Side-chain recognition between a nanobody and a YlbF family regulator

The target is a YlbF family regulator from Methanomicrobiales, or possibly one domain of it.

Target sequence: MENQSTSQNDLKSLVKAFAHAILECEEYRTFMQCNEDLERNQEAKNLLIQYQRKQTELQWSGYDATTLDELKDLQMRVKNDETLTKFFSSQEALVDLLKRSNDRISEKIGQTFAQNRQGGCC

Starting nanobody, numbered sequentially along the chain: QVQLVESGGGLVQPGGRLRLSCAASGFTSSIKSMQWYRQSPGTERELVAAIDLRSGSTDYGDSVKGRFTISRDNAKTTVYLEMNSLKPEDTATYYCSAFSSYFIYWGRGTQVTVSS

Here is the predicted structure of the unmutated complex.
């Protein structure tokens, strides 16, 4: 029951409270809805898989121009797909929220464990 | 999303050197790698250099190996292209690009002209 053990338990409580706050944020709810919409859209999922495979191919091909042009064509289709664009926007919003919150938690960990502060969300 | 802004282009004599910079802003945590491409009128865009932002691993086009060096800053939001021993055939518009899982982002380009 030393200071280090107490600080670790306080950190676990802060992480749990942070996780619960994230679940209540509009960013999370929007992401979950967009993710469900993507899961129901096989054409959009297939397009995304094609894009990811082509991106990997470009890297392995030494970044050749033909493969780059094909990737650009696929990117145009991805950008025009409403399900994918809504999903990416929602993911970006959620990841940005998590990054800002994580930076604040990392700052507090760097100072000491003697002080507990709730992470920012909602 | 991500915005890329190139700088550092200009006119230089053969044998000279330049340093290009590409600053990324916006959702930069999504970026996995960054590249420099170049294009002259009437030609296809070609790879100059690439860098993996996490590992620092680099790749170069054959025509620039040993003369150009790509690097990144500590924050991994800016990449540089050190261009040495410049030749007239290096004259082109240089474009910065960034790869995320689902997008390629492009800058507007910066002109490099190597001429006597």

Nothing here has been assayed; all structures and all effects on binding are a model's predictions.

The first candidate makes the substitution Phe27→Asn in CDR1 of the starting binder, which serves as the template until a candidate improves on it. Phe27 rests against target Glu92 and Val95. Set against the template, the variant's predicted affinity comes out behind. Asn27 only grazes Glu92, and binder Glu44 comes near the like-charged target Asp69. In this setting, the small amide probably gives up nonpolar contact without gaining anything in return.

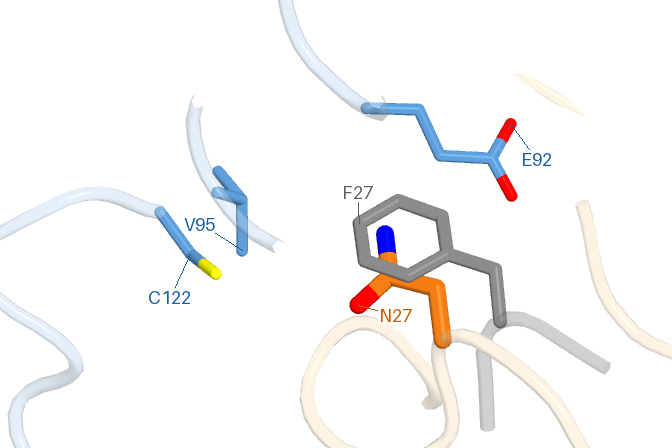
Phe27→Asn beside target Glu92 and Val95, with the old side chain gray, the new one orange and target residues blue. Throughout, dashed lines are the polar contacts of just the one model drawn; the discussion ignores those that don't recur across predictions.

Tyr102→Leu alters a CDR3 residue that lies against target Leu48 and Phe88. This variant is predicted to bind far more loosely, and the model cannot place it reliably. There are thus no new contacts to read, but leucine plausibly lacks the reach and flat face that a ring offers to Phe88.

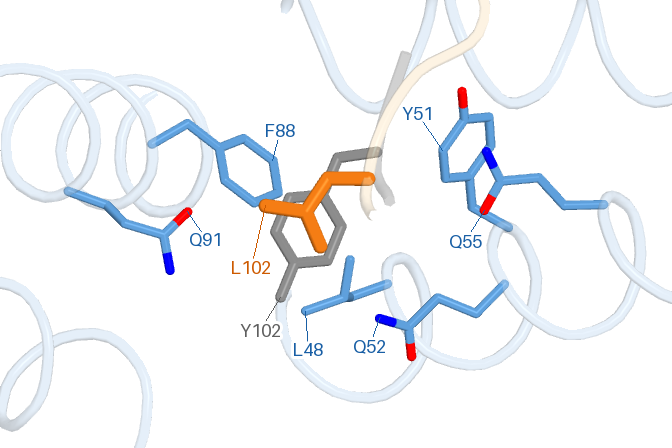
Tyr102→Leu with target Leu48, Tyr51, Phe88 and Gln91.

Phe99→Leu and Ile104→Asn come together in CDR3. Phe99 contacts target Gln55, Leu58 and Tyr63, while Ile104 touches target Leu71 and hydrogen-bonds through its backbone to Tyr51 and Gln75. The change seems to help predicted binding, and both substitutions enter the template. Leu99 merely brushes target Gln55, Leu58 and Leu71, Asn104 keeps the backbone bond to Gln75, and binder Tyr102 gains contact with target Gln91. These mostly lighter contacts do not explain the gain, and neither substitution can be credited alone.

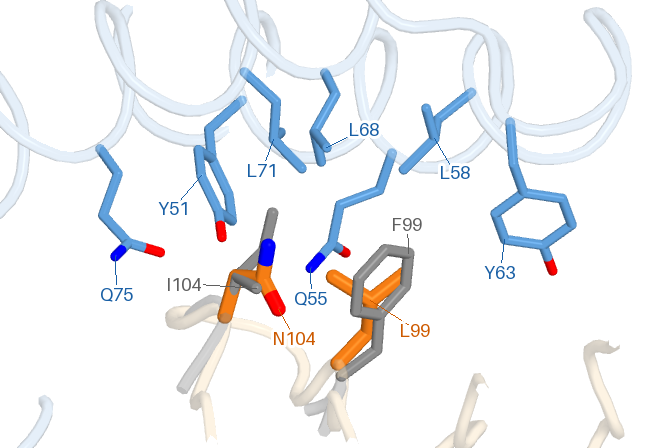
Phe99→Leu and Ile104→Asn among target Tyr51, Gln55, Leu58, Tyr63, Leu71 and Gln75.

The next candidate combines Tyr102→Leu with Asn104→Gln. Tyr102 now meets target Leu48, Phe88 and Gln91, hydrogen-bonding to the last, and the backbone of Asn104 bonds to target Gln75. Computed affinity comes out far behind the template's, with no dependable binding geometry. Leu102 had the same effect by itself, so it is the likely cause, and little is learned about Gln104.

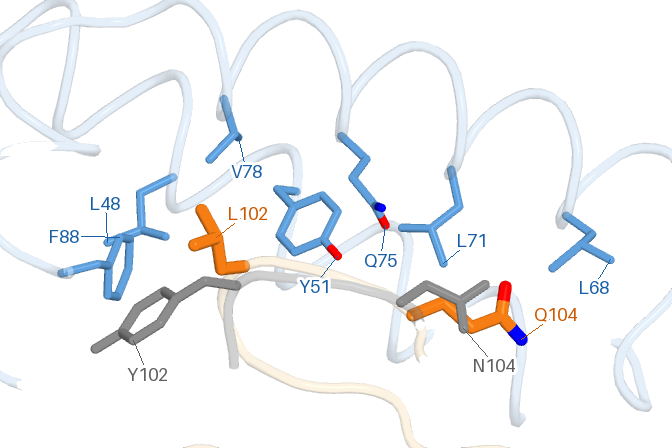
Tyr102→Leu and Asn104→Gln with target Leu48, Tyr51, Leu71, Gln75 and Phe88.

Ser29→Tyr and Lys32→Ser alter CDR1, where Ser29 lightly touches target Val95 and Lys32 lightly touches target Gln55. The modelled variant binds more loosely. Tyr29 lies against target Glu92 and Val95 and bonds to the Glu92 backbone, while Ser32 skims target Gln59. The binder shifts, and its Ser33 and Tyr37 gain hydrogen bonds to target Tyr63. However, binder Phe27 loses Glu92 and Val95, and binder Ser100 loses its backbone bond to Gln55. The new ring may simply displace a partner already in place.

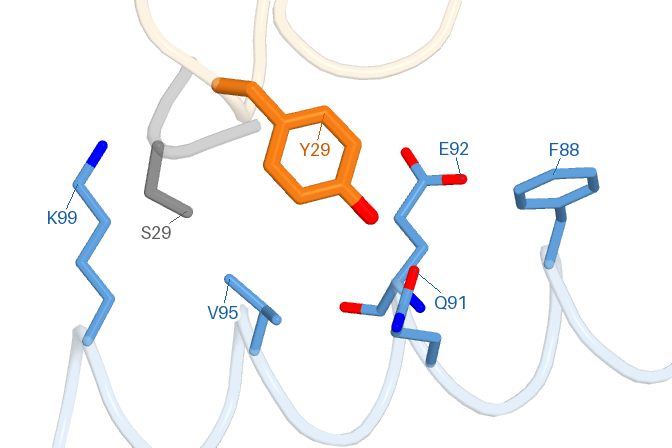
Ser29→Tyr near target Glu92, Val95 and Lys99.

Ser33→Asn in CDR1 accompanies Phe103→Leu in CDR3. Ser33 has no stable contact; Phe103 sits against target Gln75, Lys79 and Phe88, its backbone bonded to Tyr51. The change seems to do nothing to predicted binding, and the template stays. Asn33 gains a hydrogen bond to target Tyr63, while Leu103 loses Phe88 but keeps the other contacts. A gain and a loss may cancel, or both may be minor.

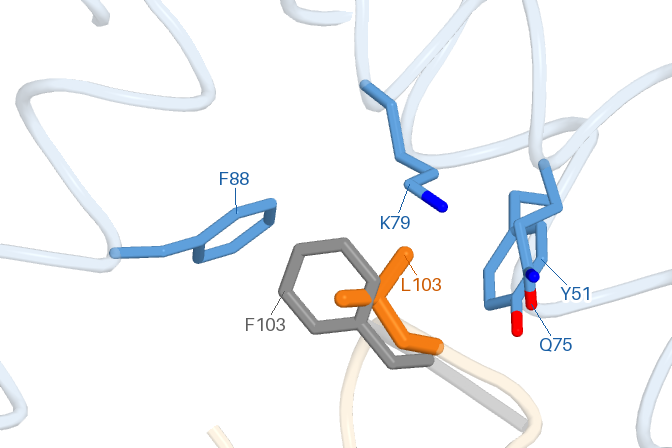
Phe103→Leu with target Tyr51, Gln75, Lys79 and Phe88.

Phe103→Tyr adds a hydroxyl to that same ring beside target Gln75, Lys79 and Phe88. Predicted affinity comes out ahead, and Tyr103 joins the template. The contacts, including the backbone bond to target Tyr51, are unchanged and so do not account for the improvement. Conceivably a ring with a polar tip suits a site that is itself part polar and part nonpolar.

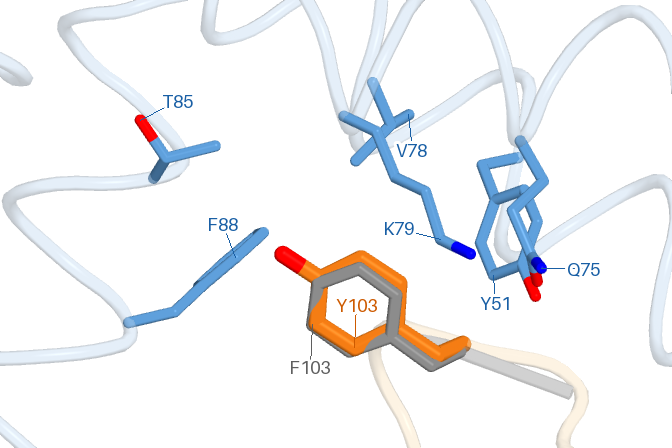
Phe103→Tyr among target Tyr51, Gln75, Val78, Lys79, Thr85 and Phe88.

Phe27→Asn is tried on this template, where the ring still covers target Glu92 and Val95. The variant is expected to bind more loosely. Asn27 makes only glancing contact with Glu92, which again suggests nonpolar surface lost without compensation.

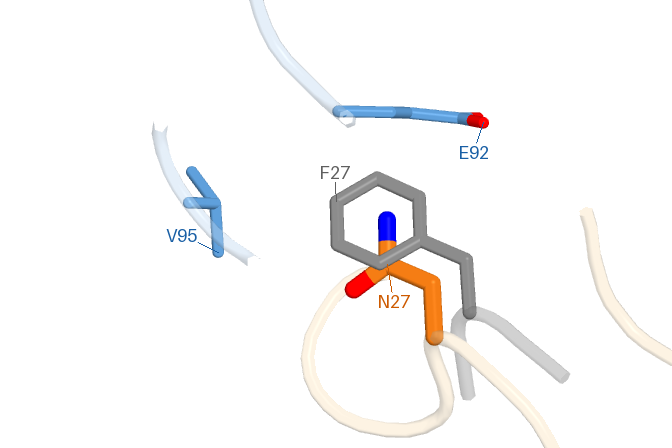
Phe27→Asn next to target Glu92 and Val95.

Ala50→Ile in CDR2 is paired with Ser100→Asn in CDR3. Ala50 touches target Tyr63, and the backbone of Ser100 bonds to target Gln55. The change seems to hurt predicted binding badly. Both new residues keep those interactions, but binder Gln35 loses its contact with Tyr63. That hardly explains so large a fall, although bulk at position 50 may crowd the target's ring, or Asn100 may strain the loop.

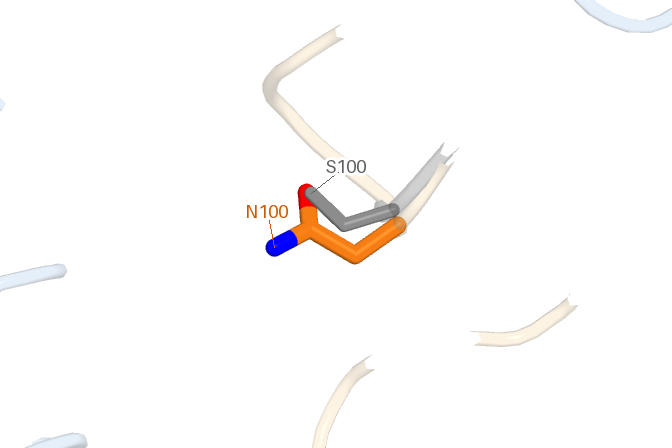
Ser100→Asn, with no target residue close enough to be drawn.

Asp52→Tyr and Ser100→Thr replace a CDR2 residue without lasting target contact and the serine whose backbone bonds to target Gln55. Against the template, computed affinity comes out far behind, and no trustworthy complex emerges. Threonine's branching could distort CDR3, but the large ring at position 52 could equally be responsible.

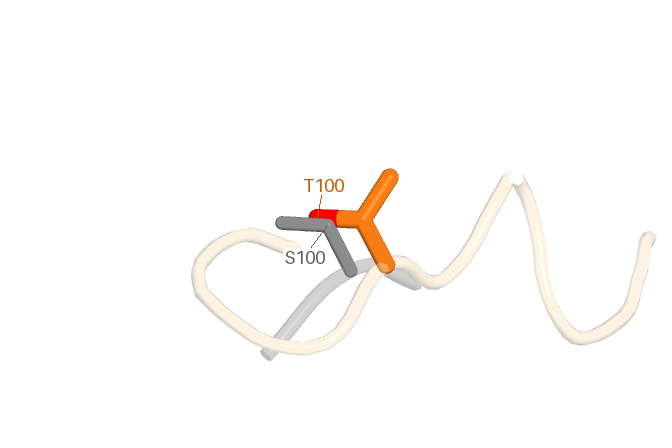
Ser100→Thr, with no target residue near enough to appear.

Ala50→Phe and Tyr103→Thr change the alanine beside target Tyr63 and the ring against target Gln75, Lys79 and Phe88. This candidate is predicted to bind far more loosely, and its position on the target is uncertain. Both candidates that enlarge residue 50 fare badly, hinting at limited room, but each carries another substitution, here the loss of a well-placed ring.

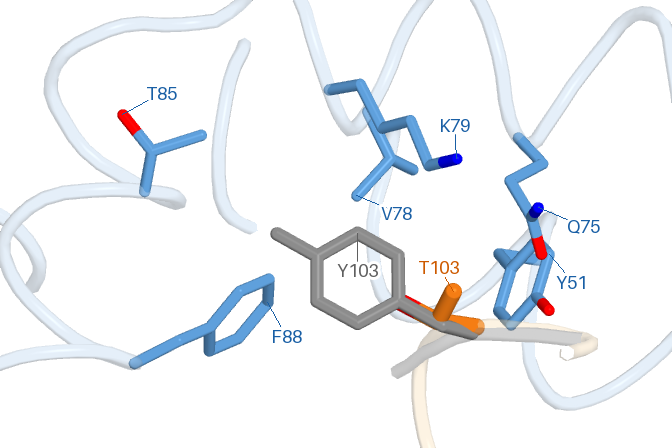
Tyr103→Thr, with the variant laid onto the earlier design's pose, beside target Tyr51, Gln75, Lys79 and Phe88.

Ser101→Leu and Asn104→Phe both lie in CDR3. Ser101 skims target Leu48, Tyr51, Gln52 and Gln55. In the current template, Asn104 touches target Leu71 and makes backbone bonds to Tyr51 and Gln75. The change seems to help modelled binding, and both substitutions are carried forward.

Leu101 only brushes Gln55, whereas Phe104 settles against target Leu58, Leu68 and Leu71 and keeps the backbone bond to Gln75. Binder Ser33 and Tyr37 gain hydrogen bonds to target Tyr63, and binder Phe27 reaches target Asp96, though binder Tyr102 loses its bond to target Gln91. Covering a cluster of leucines with a large nonpolar ring is the likeliest source of the gain.

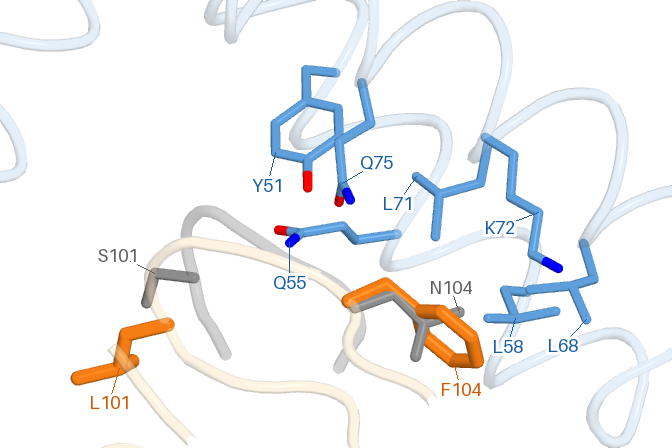
Asn104→Phe and Ser101→Leu with target Tyr51, Gln55, Leu58, Leu68, Leu71 and Gln75.

Phe27→Asn returns, now replacing a ring that spans target Glu92, Val95 and Asp96. Predicted affinity comes out about even with the template's, and Phe27 is retained. This time Asn27 sits against Glu92 and hydrogen-bonds to it, which may repay the lost ring contact. The cost of a substitution appears to depend on how the rest of the binder is seated.

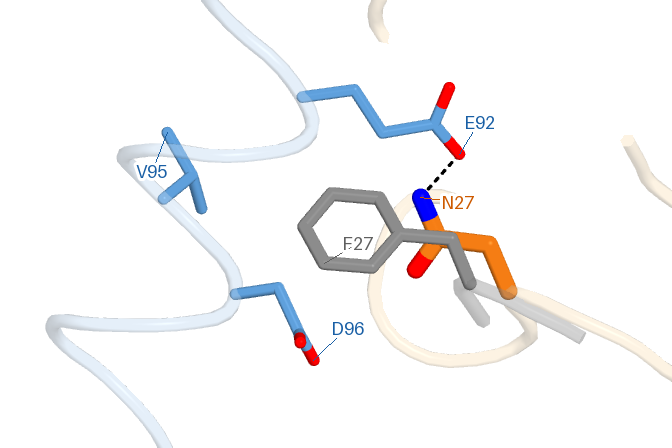
Phe27→Asn beside target Glu92, Val95 and Asp96.

Phe104→Ile restores the starting residue in place of the ring against target Leu58, Leu68 and Leu71. The variant is predicted to bind more loosely. Of these leucines, Ile104 reaches only Leu71. Its backbone bonds to both target Tyr51 and Gln75, and binder Tyr102 regains its bond to target Gln91, but the bonds from binder Ser33 and Tyr37 to target Tyr63 vanish, as does binder Phe27's contact with Asp96. Nonpolar character alone seems insufficient; the side chain probably needs the breadth to span the cluster.

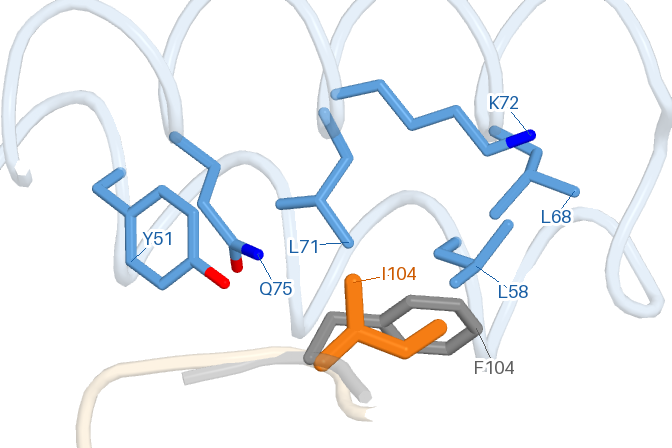
Phe104→Ile among target Tyr51, Leu58, Leu68, Leu71 and Gln75.

Leu53→Ala shortens a CDR2 side chain that has no persistent contact with the target. The change seems to hurt predicted binding. Ala53 makes no stable contact either, yet binder Gln1 loses its backbone bond to target Glu92, and binder Phe27 leaves Glu92 and Asp96. Binder Thr28, Tyr37 and Phe104 pick up target Glu92, Ala65 and Lys72, respectively. The effect is presumably indirect, with Leu53 perhaps supporting the neighboring CDR1 loop.

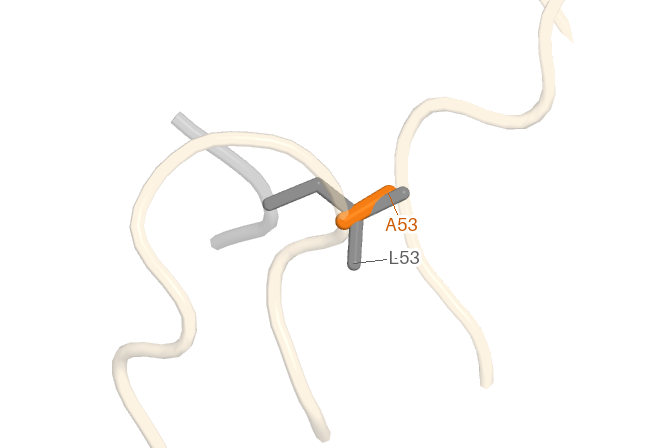
Leu53→Ala, with no target residue within drawing range.

Phe27→Asn and Phe104→Ile together replace the ring over target Glu92, Val95 and Asp96 and the ring over target Leu58, Leu68 and Leu71. Computed affinity comes out far behind the template's. Asn27 touches Glu92 without a hydrogen bond, and Ile104 again reaches only Leu71 among the leucines. Binder Lys32 and Tyr102 gain bonds to target Gln55 and Gln91, but Ser33 and Tyr37 lose theirs to target Tyr63, and Tyr102 its backbone bond to target Tyr51. The pair fares worse than either substitution alone, suggesting that Asn27 is tolerated only while Phe104 steadies the interface.

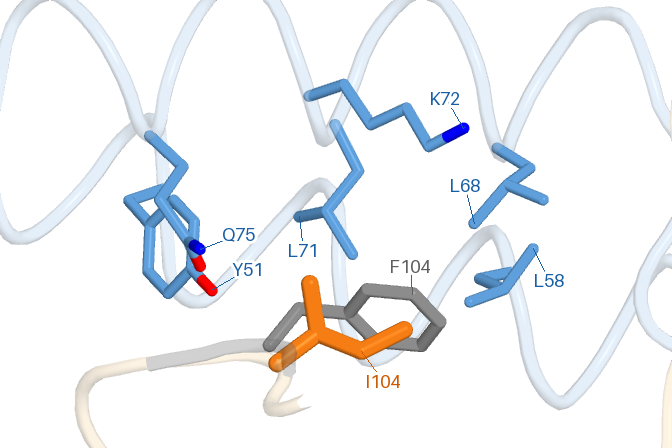
Phe104→Ile with target Tyr51, Leu58, Leu68, Leu71 and Lys72.

Leu101→Ser reverts a residue that just grazes target Gln55. The variant is expected to bind much like the template, which keeps Leu101. Ser101 makes the same faint contact. The side chain here appears to matter little, so the earlier gain from Leu101 with Phe104 can be assigned to the phenylalanine.

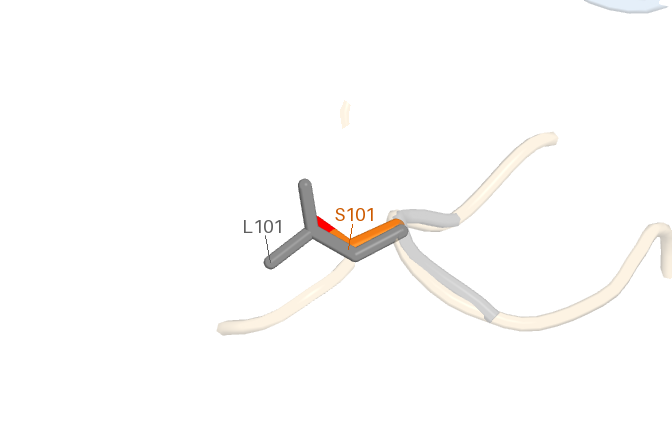
Leu101→Ser, with no target residue sufficiently close to be drawn.

Ser29→Ala and Tyr103→Gly trim a serine that brushes target Lys99 and remove the ring against target Gln75, Lys79 and Phe88. The change seems to hurt modelled binding. Ala29 has no steady partner, and Gly103 offers only a backbone bond to target Tyr51. Among smaller adjustments, binder Leu99 gains target Leu58, while binder Tyr37 loses its bond to target Tyr63. The missing ring is the more probable cause, since it leaves its site uncovered and glycine can loosen a loop.

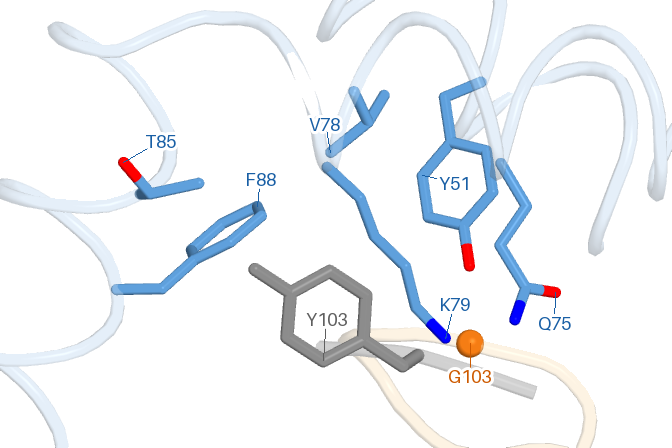
Tyr103→Gly with target Tyr51, Gln75, Lys79 and Phe88.

Tyr102→His and Tyr103→Asp alter adjacent CDR3 rings. Tyr102 lies against target Phe88, Gln91 and Glu92, its backbone bonded to Tyr51, and Tyr103 against target Gln75, Lys79 and Phe88. Predicted affinity comes out far behind the template's. His102 keeps only Phe88. Asp103 forms a salt bridge with Lys79, a hydrogen bond to Gln75 and a backbone bond to Tyr51, but the binder shifts, and its Ser33 and Tyr37 lose their bonds to target Tyr63. Polar pairings must compete with water, and here they probably cannot repay the aromatic surface lost.

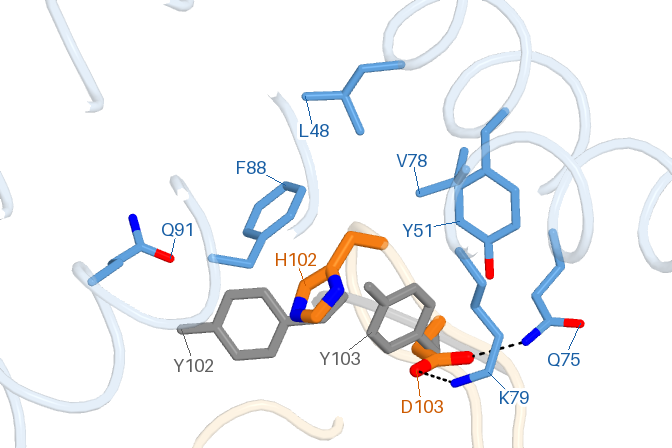
Tyr102→His and Tyr103→Asp with target Tyr51, Gln75, Lys79, Phe88 and Gln91.

The best design overall carries Phe99→Leu, Ser101→Leu, Phe103→Tyr and Ile104→Phe relative to the start. It is predicted to bind far better than the starting nanobody, and its interface is modelled with confidence.

Final sequence: QVQLVESGGGLVQPGGRLRLSCAASGFTSSIKSMQWYRQSPGTERELVAAIDLRSGSTDYGDSVKGRFTISRDNAKTTVYLEMNSLKPEDTATYYCSALSLYYFYWGRGTQVTVSS

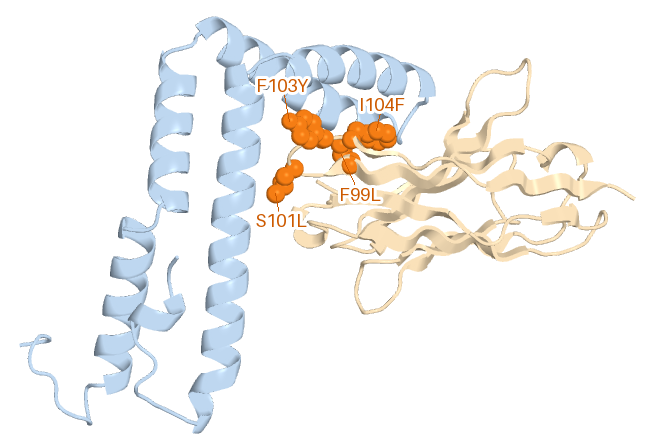
The final complex, with the target pale blue, the binder pale orange and the side chains that differ from the start as orange spheres.

Against this largely helical surface, the predictions favor a run of aromatic residues in CDR3. Binder position 102 prefers tyrosine against target Phe88, Gln91 and Glu92. Position 103 does best with tyrosine against target Gln75, Lys79 and Phe88, and position 104 with a phenylalanine broad enough to cover target Leu58, Leu68 and Leu71. Backbone hydrogen bonds to target Tyr51 and Gln75 accompany these rings. Leucine serves at binder position 99, beside target Gln55 and Gln59, while position 101 accepts serine or leucine.

On the flanks, the predictions favor keeping binder Phe27 over target Glu92, Val95 and Asp96, although asparagine is tolerated when Phe104 is present. Binder Ser33, Gln35, Tyr37, Leu47 and Ala50 surround target Tyr63, and binder Leu53 is worth keeping despite having no steady contact.

The predictions weigh against leucine at position 102 and a smaller side chain at 104. With less certainty, because these substitutions appear only in pairs, they also disfavor added bulk at 29, 50 and 52, replacement of Ser100, and small or charged residues at 103. New hydrogen bonds and a salt bridge turn up in candidates predicted to bind more weakly, so a polar contact looks like a poor trade for a well-seated ring.